Substitutions in an antibody Fv modelled against a Bdellovibrio DUF1871 protein

The target was a DUF1871 domain-containing protein from Bdellovibrio, possibly just one domain of it: MSDQTGYKEVLENLRRYLQHWDPVGVIPNLIKDGHAPSEYDSYAGPLYTLLASGASEEKVEEHLKQCLKYMGLHYVEKRDRAMAKSLHTYFKNSGF

The starting binder was an antibody Fv: VH: EVKLLESGGGLVKPGGSLKLSCTASGILFRYYLMSWVRQIPEKRLEWVASINKYGEAKYPDSVAGRFTISRDNVRNILYLQMSSLRSEDTALYYCARLGFKDYWGQGTLVTVSS VL: DIVMTQAAFSNPVTLGTSASISCRSTKSLETYLGDFNLYWYLQKPGQSPQLLIYQGSRRASGVPNRFSSSGSGTDFTLRISRVEAEDVGVYYCAQNDDMRYTFGGGTKLEIK

Heavy-chain residues carry the prefix H:, light-chain residues carry L:, and target residues have none. Numbering runs sequentially along each chain and follows no antibody scheme. All structures and outcomes here are predictions from a structural model, and none was measured.

The site combined loops and helical surfaces. At the start, CDR-H1 lay over the largely nonpolar stretch from V24 to L30 and reached E39, while CDR-H2 met the loop from G72 to H74 and the backbone of P23 and V24. CDR-H3 sat against Y43 and Y70, with a salt bridge from H:R97 to E39. The light chain contacted P46, Y70 and the stretch from K59 to Q66.

1. Under L:Y32L, predicted binding to the target was essentially unaffected. This CDR-L1 tyrosine had packed against K59 and E62, whereas the shorter leucine found no lasting partner. The ring's contacts apparently contributed little in this setting, and the starting design was retained.

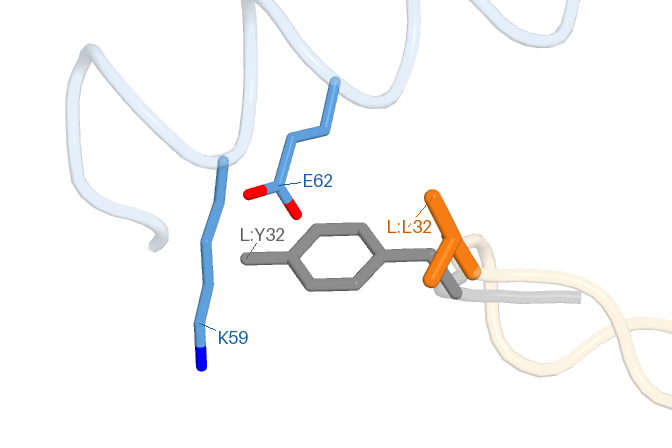
L:Y32L is shown beside K59 and E62, with the old side chain in gray, the new one in orange and target residues in blue. Only one of the repeated predictions is pictured each time, with dashes for its possible hydrogen bonds; some don't hold up in repeat predictions, and the text doesn't count them.

2. Adding H:Y32N and H:F100V to the starting design was predicted to make binding far weaker. H:Y32 in CDR-H1 had rested on V24, V26 and E39 and hydrogen-bonded to E39, while H:F100 in CDR-H3 had packed against Y43 and Y70. The variant could not be placed reliably on the target. Trading both rings for small side chains probably removed too much packing surface, though the loss could not be assigned to either one.

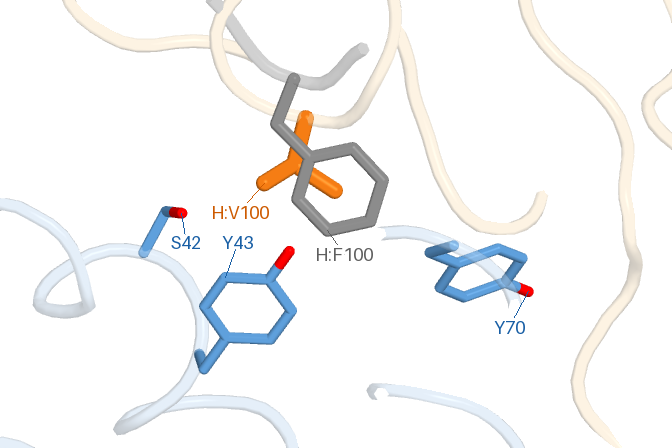
H:F100V is shown with target residues S42, Y43 and Y70.

3. L:Y54T was expected to lower affinity relative to the starting design. This framework tyrosine had only grazed S42, yet with threonine the binding arrangement became uncertain. So light a contact did not explain the result. The ring may have supported neighbouring binder loops in a way that a short, branched side chain could not.

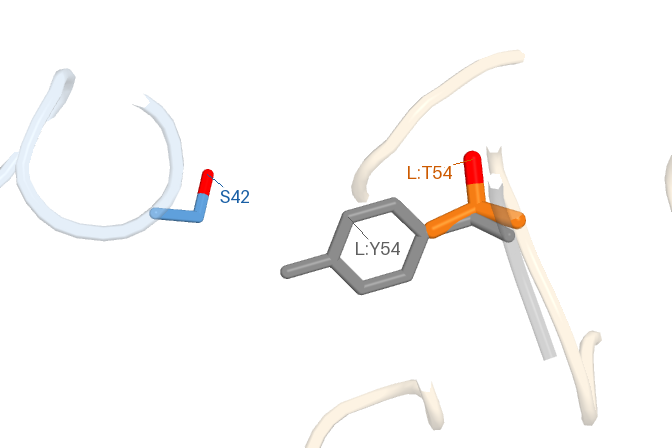
L:Y54T is shown with target residue S42.

4. With H:L28Q, H:Y32F and L:Y39E together, modelled binding was far worse than at the start, and no dependable complex emerged. In CDR-H1, H:L28 had packed on V26, N29 and L30, a mostly greasy patch less suited to glutamine. Phenylalanine at H:32 kept the ring but lacked the hydroxyl needed to bond with E39. In CDR-L1, a charge replaced a tyrosine that had brushed Y70. Any of these could have contributed.

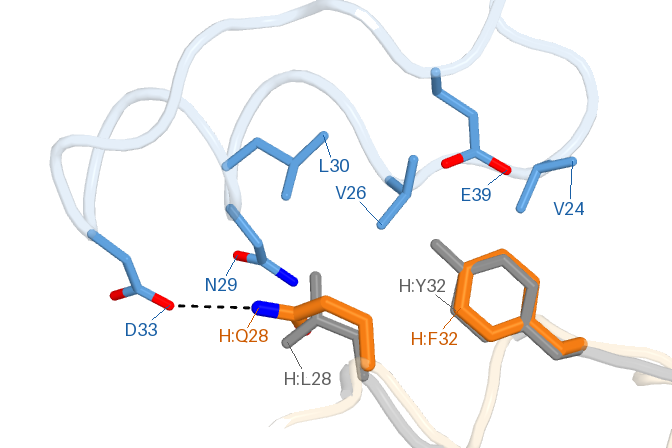
H:L28Q and H:Y32F are shown with V24, V26, N29, L30, D33 and E39.

5. Adding H:K101R made no real difference to predicted binding. Neither lysine nor arginine at this CDR-H3 position held a contact with the target, and the exchange preserved the positive charge. The starting design remained the best design so far.

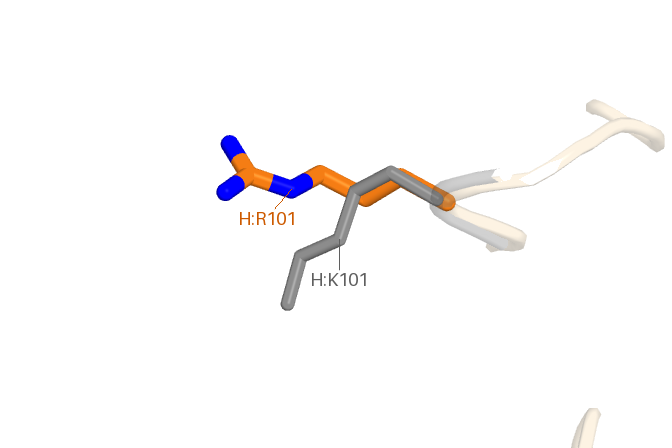
H:K101R is shown with no target residue close enough to be drawn.

6. H:E56L was expected to reduce affinity, and it was not kept. The CDR-H2 glutamate had both packed against H74 and hydrogen-bonded to it. Leucine offered similar bulk but no hydrogen-bonding group on its side chain, and the model no longer settled on a clear complex. The histidine probably needed a polar partner here.

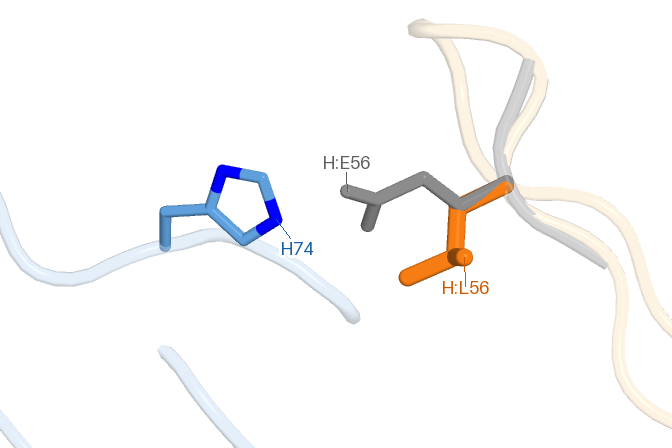
H:E56L is shown near H74, with the variant laid onto the earlier design's pose.

7. Under H:K53Q and H:F100H, computed binding was far worse than for the starting design. H:K53 in CDR-H2 had lain along L73 and hydrogen-bonded to the backbone of P23 and V24, a good use of lysine's long stem and charged tip. Glutamine was shorter and neutral, while histidine put a smaller, more polar ring where H:F100 had met Y43 and Y70. The variant's position was too uncertain to read, and the effects could not be separated.

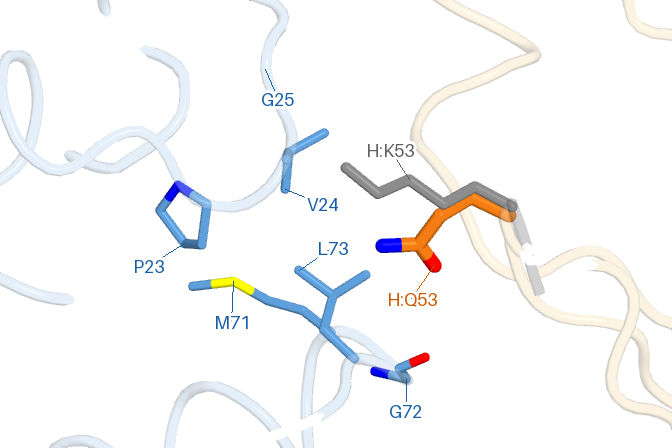
H:K53Q is shown near P23, V24 and L73, with the variant laid onto the earlier design's pose.

8. Adding H:G99Q, H:K101R and L:R58L was predicted to make binding tighter. The CDR-H3 glycine had made no lasting contact, but glutamine packed on M71 and hydrogen-bonded to the backbone of Y70 and M71. Carbonyls at the end of a helix often lack partners, which would suit an amide. Next door, H:F100 exchanged its packing on Y43 and Y70 for V24, E39 and M71. In CDR-L2, L:R58L gave up P46 and only skimmed S42, and L:T31 lost Q66. H:R101 still made no steady contact and had been neutral alone. The glutamine was a plausible source of the gain, but it was not tested separately. All three substitutions were carried forward.

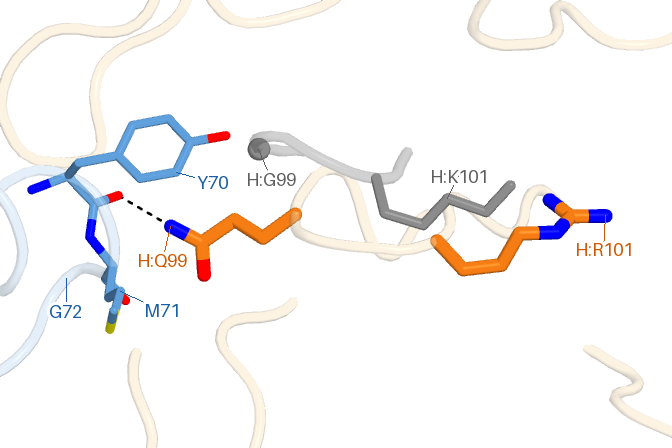
H:G99Q and H:K101R are shown with Y70, M71 and G72.

9. H:Y31G with L:L58K was expected to lower affinity relative to this new best design so far. H:Y31 in CDR-H1 had covered V24, G25 and V26 and hydrogen-bonded to N29, whereas glycine merely brushed V24. Other contacts lapsed too, including H:L28 on N29 and some of the CDR-H2 hold on H74, although CDR-L1 gained packing on Q66. L:K58 lay lightly against S42 and P46. Removal of the ring seemed the likelier cause, but the lysine could not be excluded.

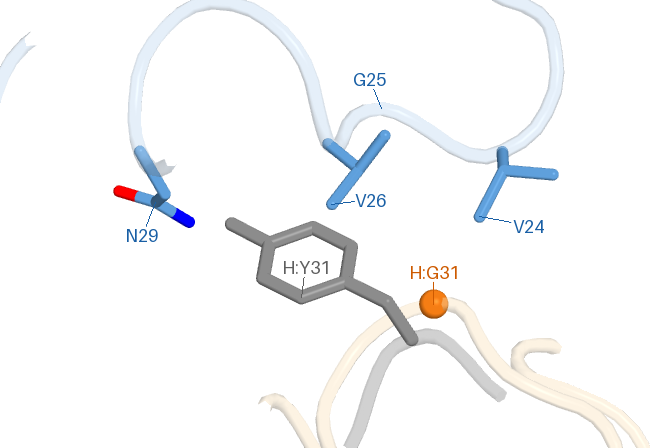
H:Y31G is shown with V24, G25, V26 and N29.

10. Under H:F100P and L:N96P, predicted binding was far worse than for the best design so far. H:F100 had been nestled among V24, E39, Y40 and M71, and proline made only glancing contact with E39 and Y43. In CDR-L3, L:N96 had hydrogen-bonded to the backbone of Y70, and its replacement held no contact. H:Q99 also let go of M71 while gaining packing on Y70. Besides removing useful side chains, the prolines may have distorted both loops.

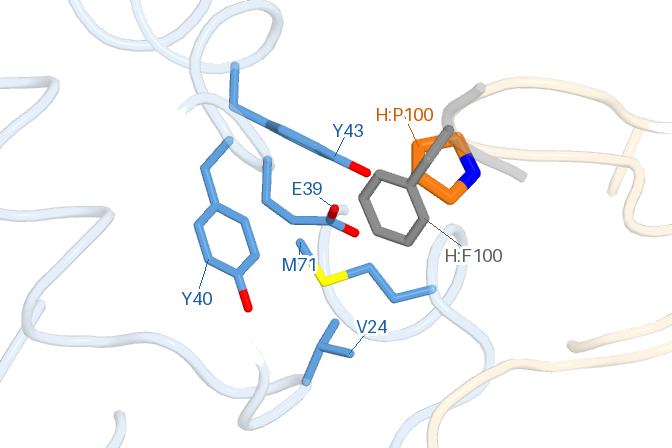
H:F100P is shown with V24, E39, Y40, Y43 and M71.

11. Adding L:Y32L, this time to the design from trial 8, was predicted to weaken binding. The tyrosine had lightly touched L50, K59, E62 and Q66, while leucine just reached E62. Its neighbour L:L33 shifted from P46 and L50 to E62, and L:Y54 lost S42. New packing by H:F100 on Y43 and L:T31 on Q66 evidently did not compensate. Since the same substitution had been neutral in trial 1, the ring's value seemed to depend on its surroundings, perhaps by helping to position CDR-L1.

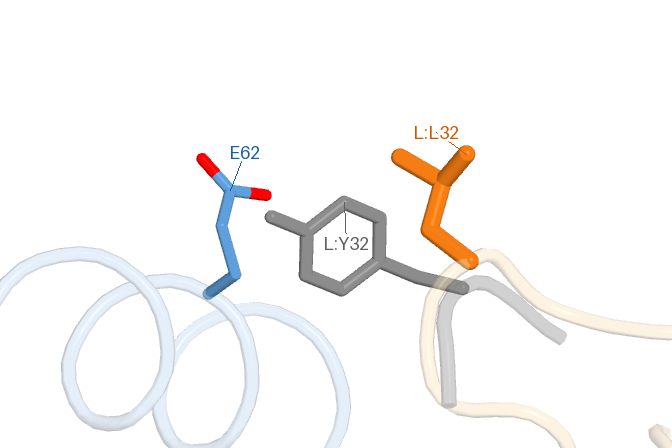
L:Y32L is shown beside E62, with the old binder laid onto the new pose.

12. H:Y31F was expected to leave affinity about intact. Phenylalanine kept the packing on V24, G25 and V26, and it rested against N29 in place of hydrogen-bonding to it. This suggested that the ring did most of the work and the hydroxyl was dispensable. The best design so far kept its tyrosine.

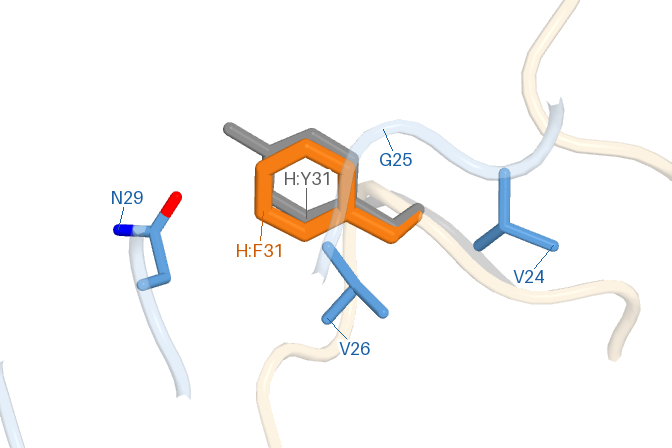
H:Y31F is shown with V24, G25, V26 and N29.

13. With H:F100P and L:Y32G, modelled binding was far worse than for the best design so far. Proline again abandoned V24, E39, Y40 and M71, only grazing Y43, and H:Q99 again lost its hold on M71. Glycine at L:32 retained just a faint contact with K59, and nearby light-chain contacts rearranged. The repeat of the pattern from trial 10 suggested that H:F100 also helped to position the glutamine, although the proline was never tested alone.

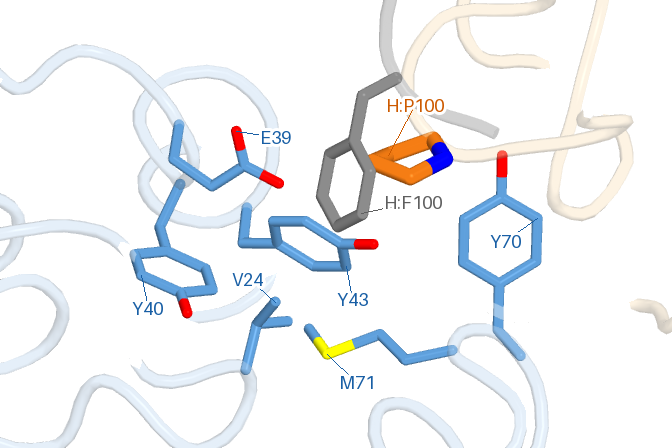
H:F100P is shown among V24, E39, Y40, Y43, Y70 and M71.

14. Adding H:N52I, H:F100I and L:Y39F was predicted to make binding far weaker, and the model gave no trustworthy placement. H:N52 in CDR-H2 had hydrogen-bonded to the backbone of G72, which an isoleucine side chain could not do. Isoleucine at H:100 stayed hydrophobic but lacked the reach and flat face of phenylalanine. L:Y39 had no steady target contact in this background, so the heavy-chain substitutions were the likelier causes. None was kept.

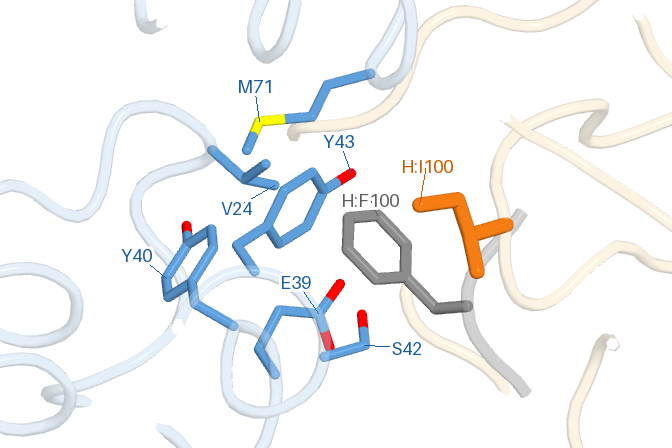
H:F100I is shown with V24, E39, Y40, S42, Y43 and M71.

15. H:L33R, H:N52T and L:Y32L together were expected to lower affinity greatly relative to the best design so far. H:L33 in CDR-H1 had sat just within reach of M71 and G72, where a long, charged arginine may have been hard to accommodate. Threonine at H:52 may have been too short to bond with G72, and L:Y32L had already been unfavorable alone in this background. Without a reliable complex, these explanations remained tentative.

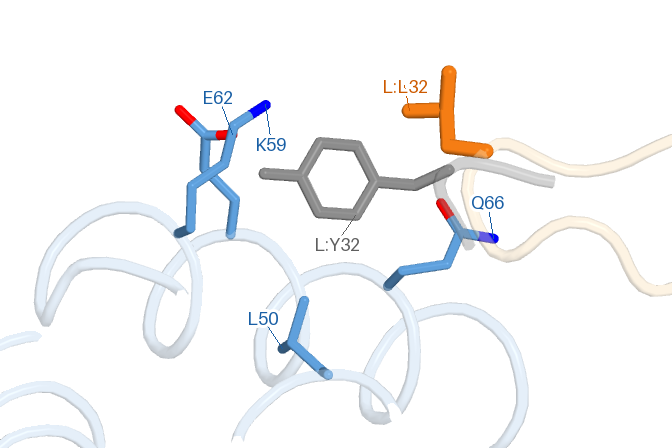
L:Y32L is shown with L50, K59, E62 and Q66.

16. Under L:D35Y and L:D98N, predicted binding was better than for the design from trial 8. The CDR-L1 aspartate had hardly touched P46, whereas tyrosine packed against it, taking over from L:L33. Aromatic rings sit well on proline, which offers a carboxylate little. In CDR-L3, asparagine removed a negative charge and loosened the contact with K69, which was not an obvious benefit. Packing also appeared for H:Q99 on Y70, H:F100 on Y43 and L:L58 on P46. The tyrosine offered the clearer explanation, but it was not isolated, and both substitutions were carried forward.

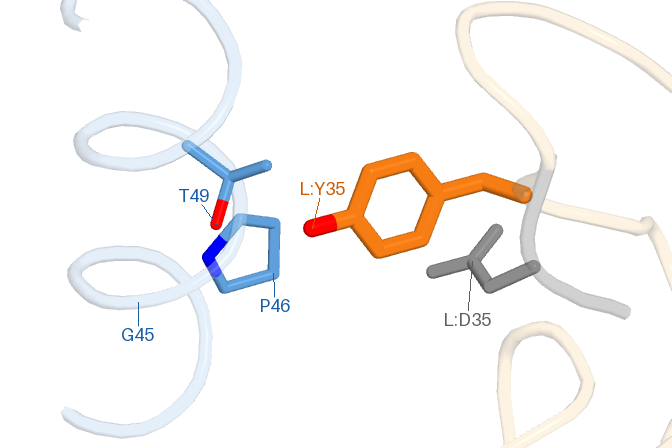
L:D35Y is shown with G45, P46 and T49.

17. Adding L:G34V to that design was predicted to tighten binding further, and it was kept. The CDR-L1 glycine had no lasting target contact, and valine only brushed T49. Meanwhile, H:Q99 lost its packing on Y70, H:F100 on Y43 and L:Y32 on K59. The contacts alone did not account for the gain. Valine may have stiffened the loop beside L:Y35.

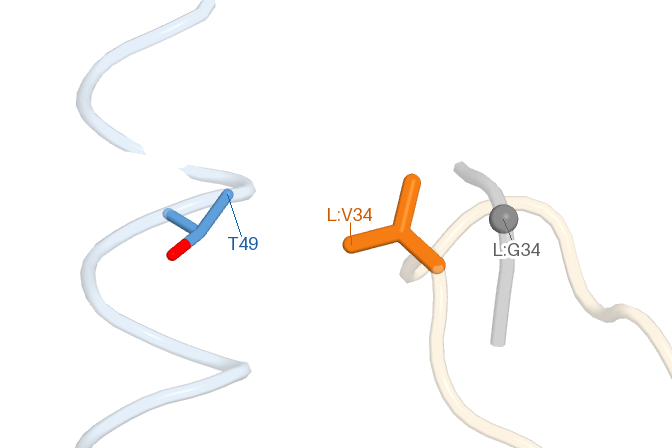
L:G34V is shown with target residue T49.

The best design overall carried H:G99Q, H:K101R, L:G34V, L:D35Y, L:R58L and L:D98N. It was predicted to bind far better than the starting design, with a confidently modelled interface.

Its sequence was: VH: EVKLLESGGGLVKPGGSLKLSCTASGILFRYYLMSWVRQIPEKRLEWVASINKYGEAKYPDSVAGRFTISRDNVRNILYLQMSSLRSEDTALYYCARLQFRDYWGQGTLVTVSS VL: DIVMTQAAFSNPVTLGTSASISCRSTKSLETYLVYFNLYWYLQKPGQSPQLLIYQGSLRASGVPNRFSSSGSGTDFTLRISRVEAEDVGVYYCAQNDNMRYTFGGGTKLEIK

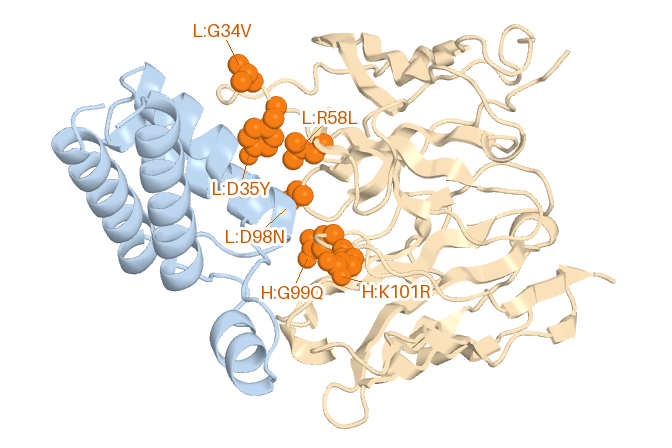
The whole final complex is shown with the target in pale blue, the binder in pale orange and the side chains that differ from the start as orange spheres.

For this target, the predictions favored nonpolar and aromatic cover over V24 to L30. That came from H:L28, from a tyrosine or phenylalanine at H:31, and from H:Y32, which also hydrogen-bonded to E39. At the centre they favored H:F100 among V24, E39, Y40 and M71. Every design that replaced it fared far worse, although each carried other substitutions too.

Exposed target backbone appeared to call for hydrogen-bond donors: H:K53 for P23 and V24, H:Q99 for Y70 and M71, L:N96 for Y70 and H:N52 for G72. H74 was met by the ring of H:Y54 and the carboxylate of H:E56, which leucine could not replace.

On the light chain, the favored design placed L:Y35 on P46 with valine beside it at L:34, and L:Y32 along E62, H63 and Q66. It also had L:D97 in a salt bridge with K69 and kept the framework L:Y54 against S42. The predictions argued against shrinking the interface rings, putting proline into the CDR3 loops, or exchanging hydrogen-bonding side chains in CDR-H2 for hydrophobic ones.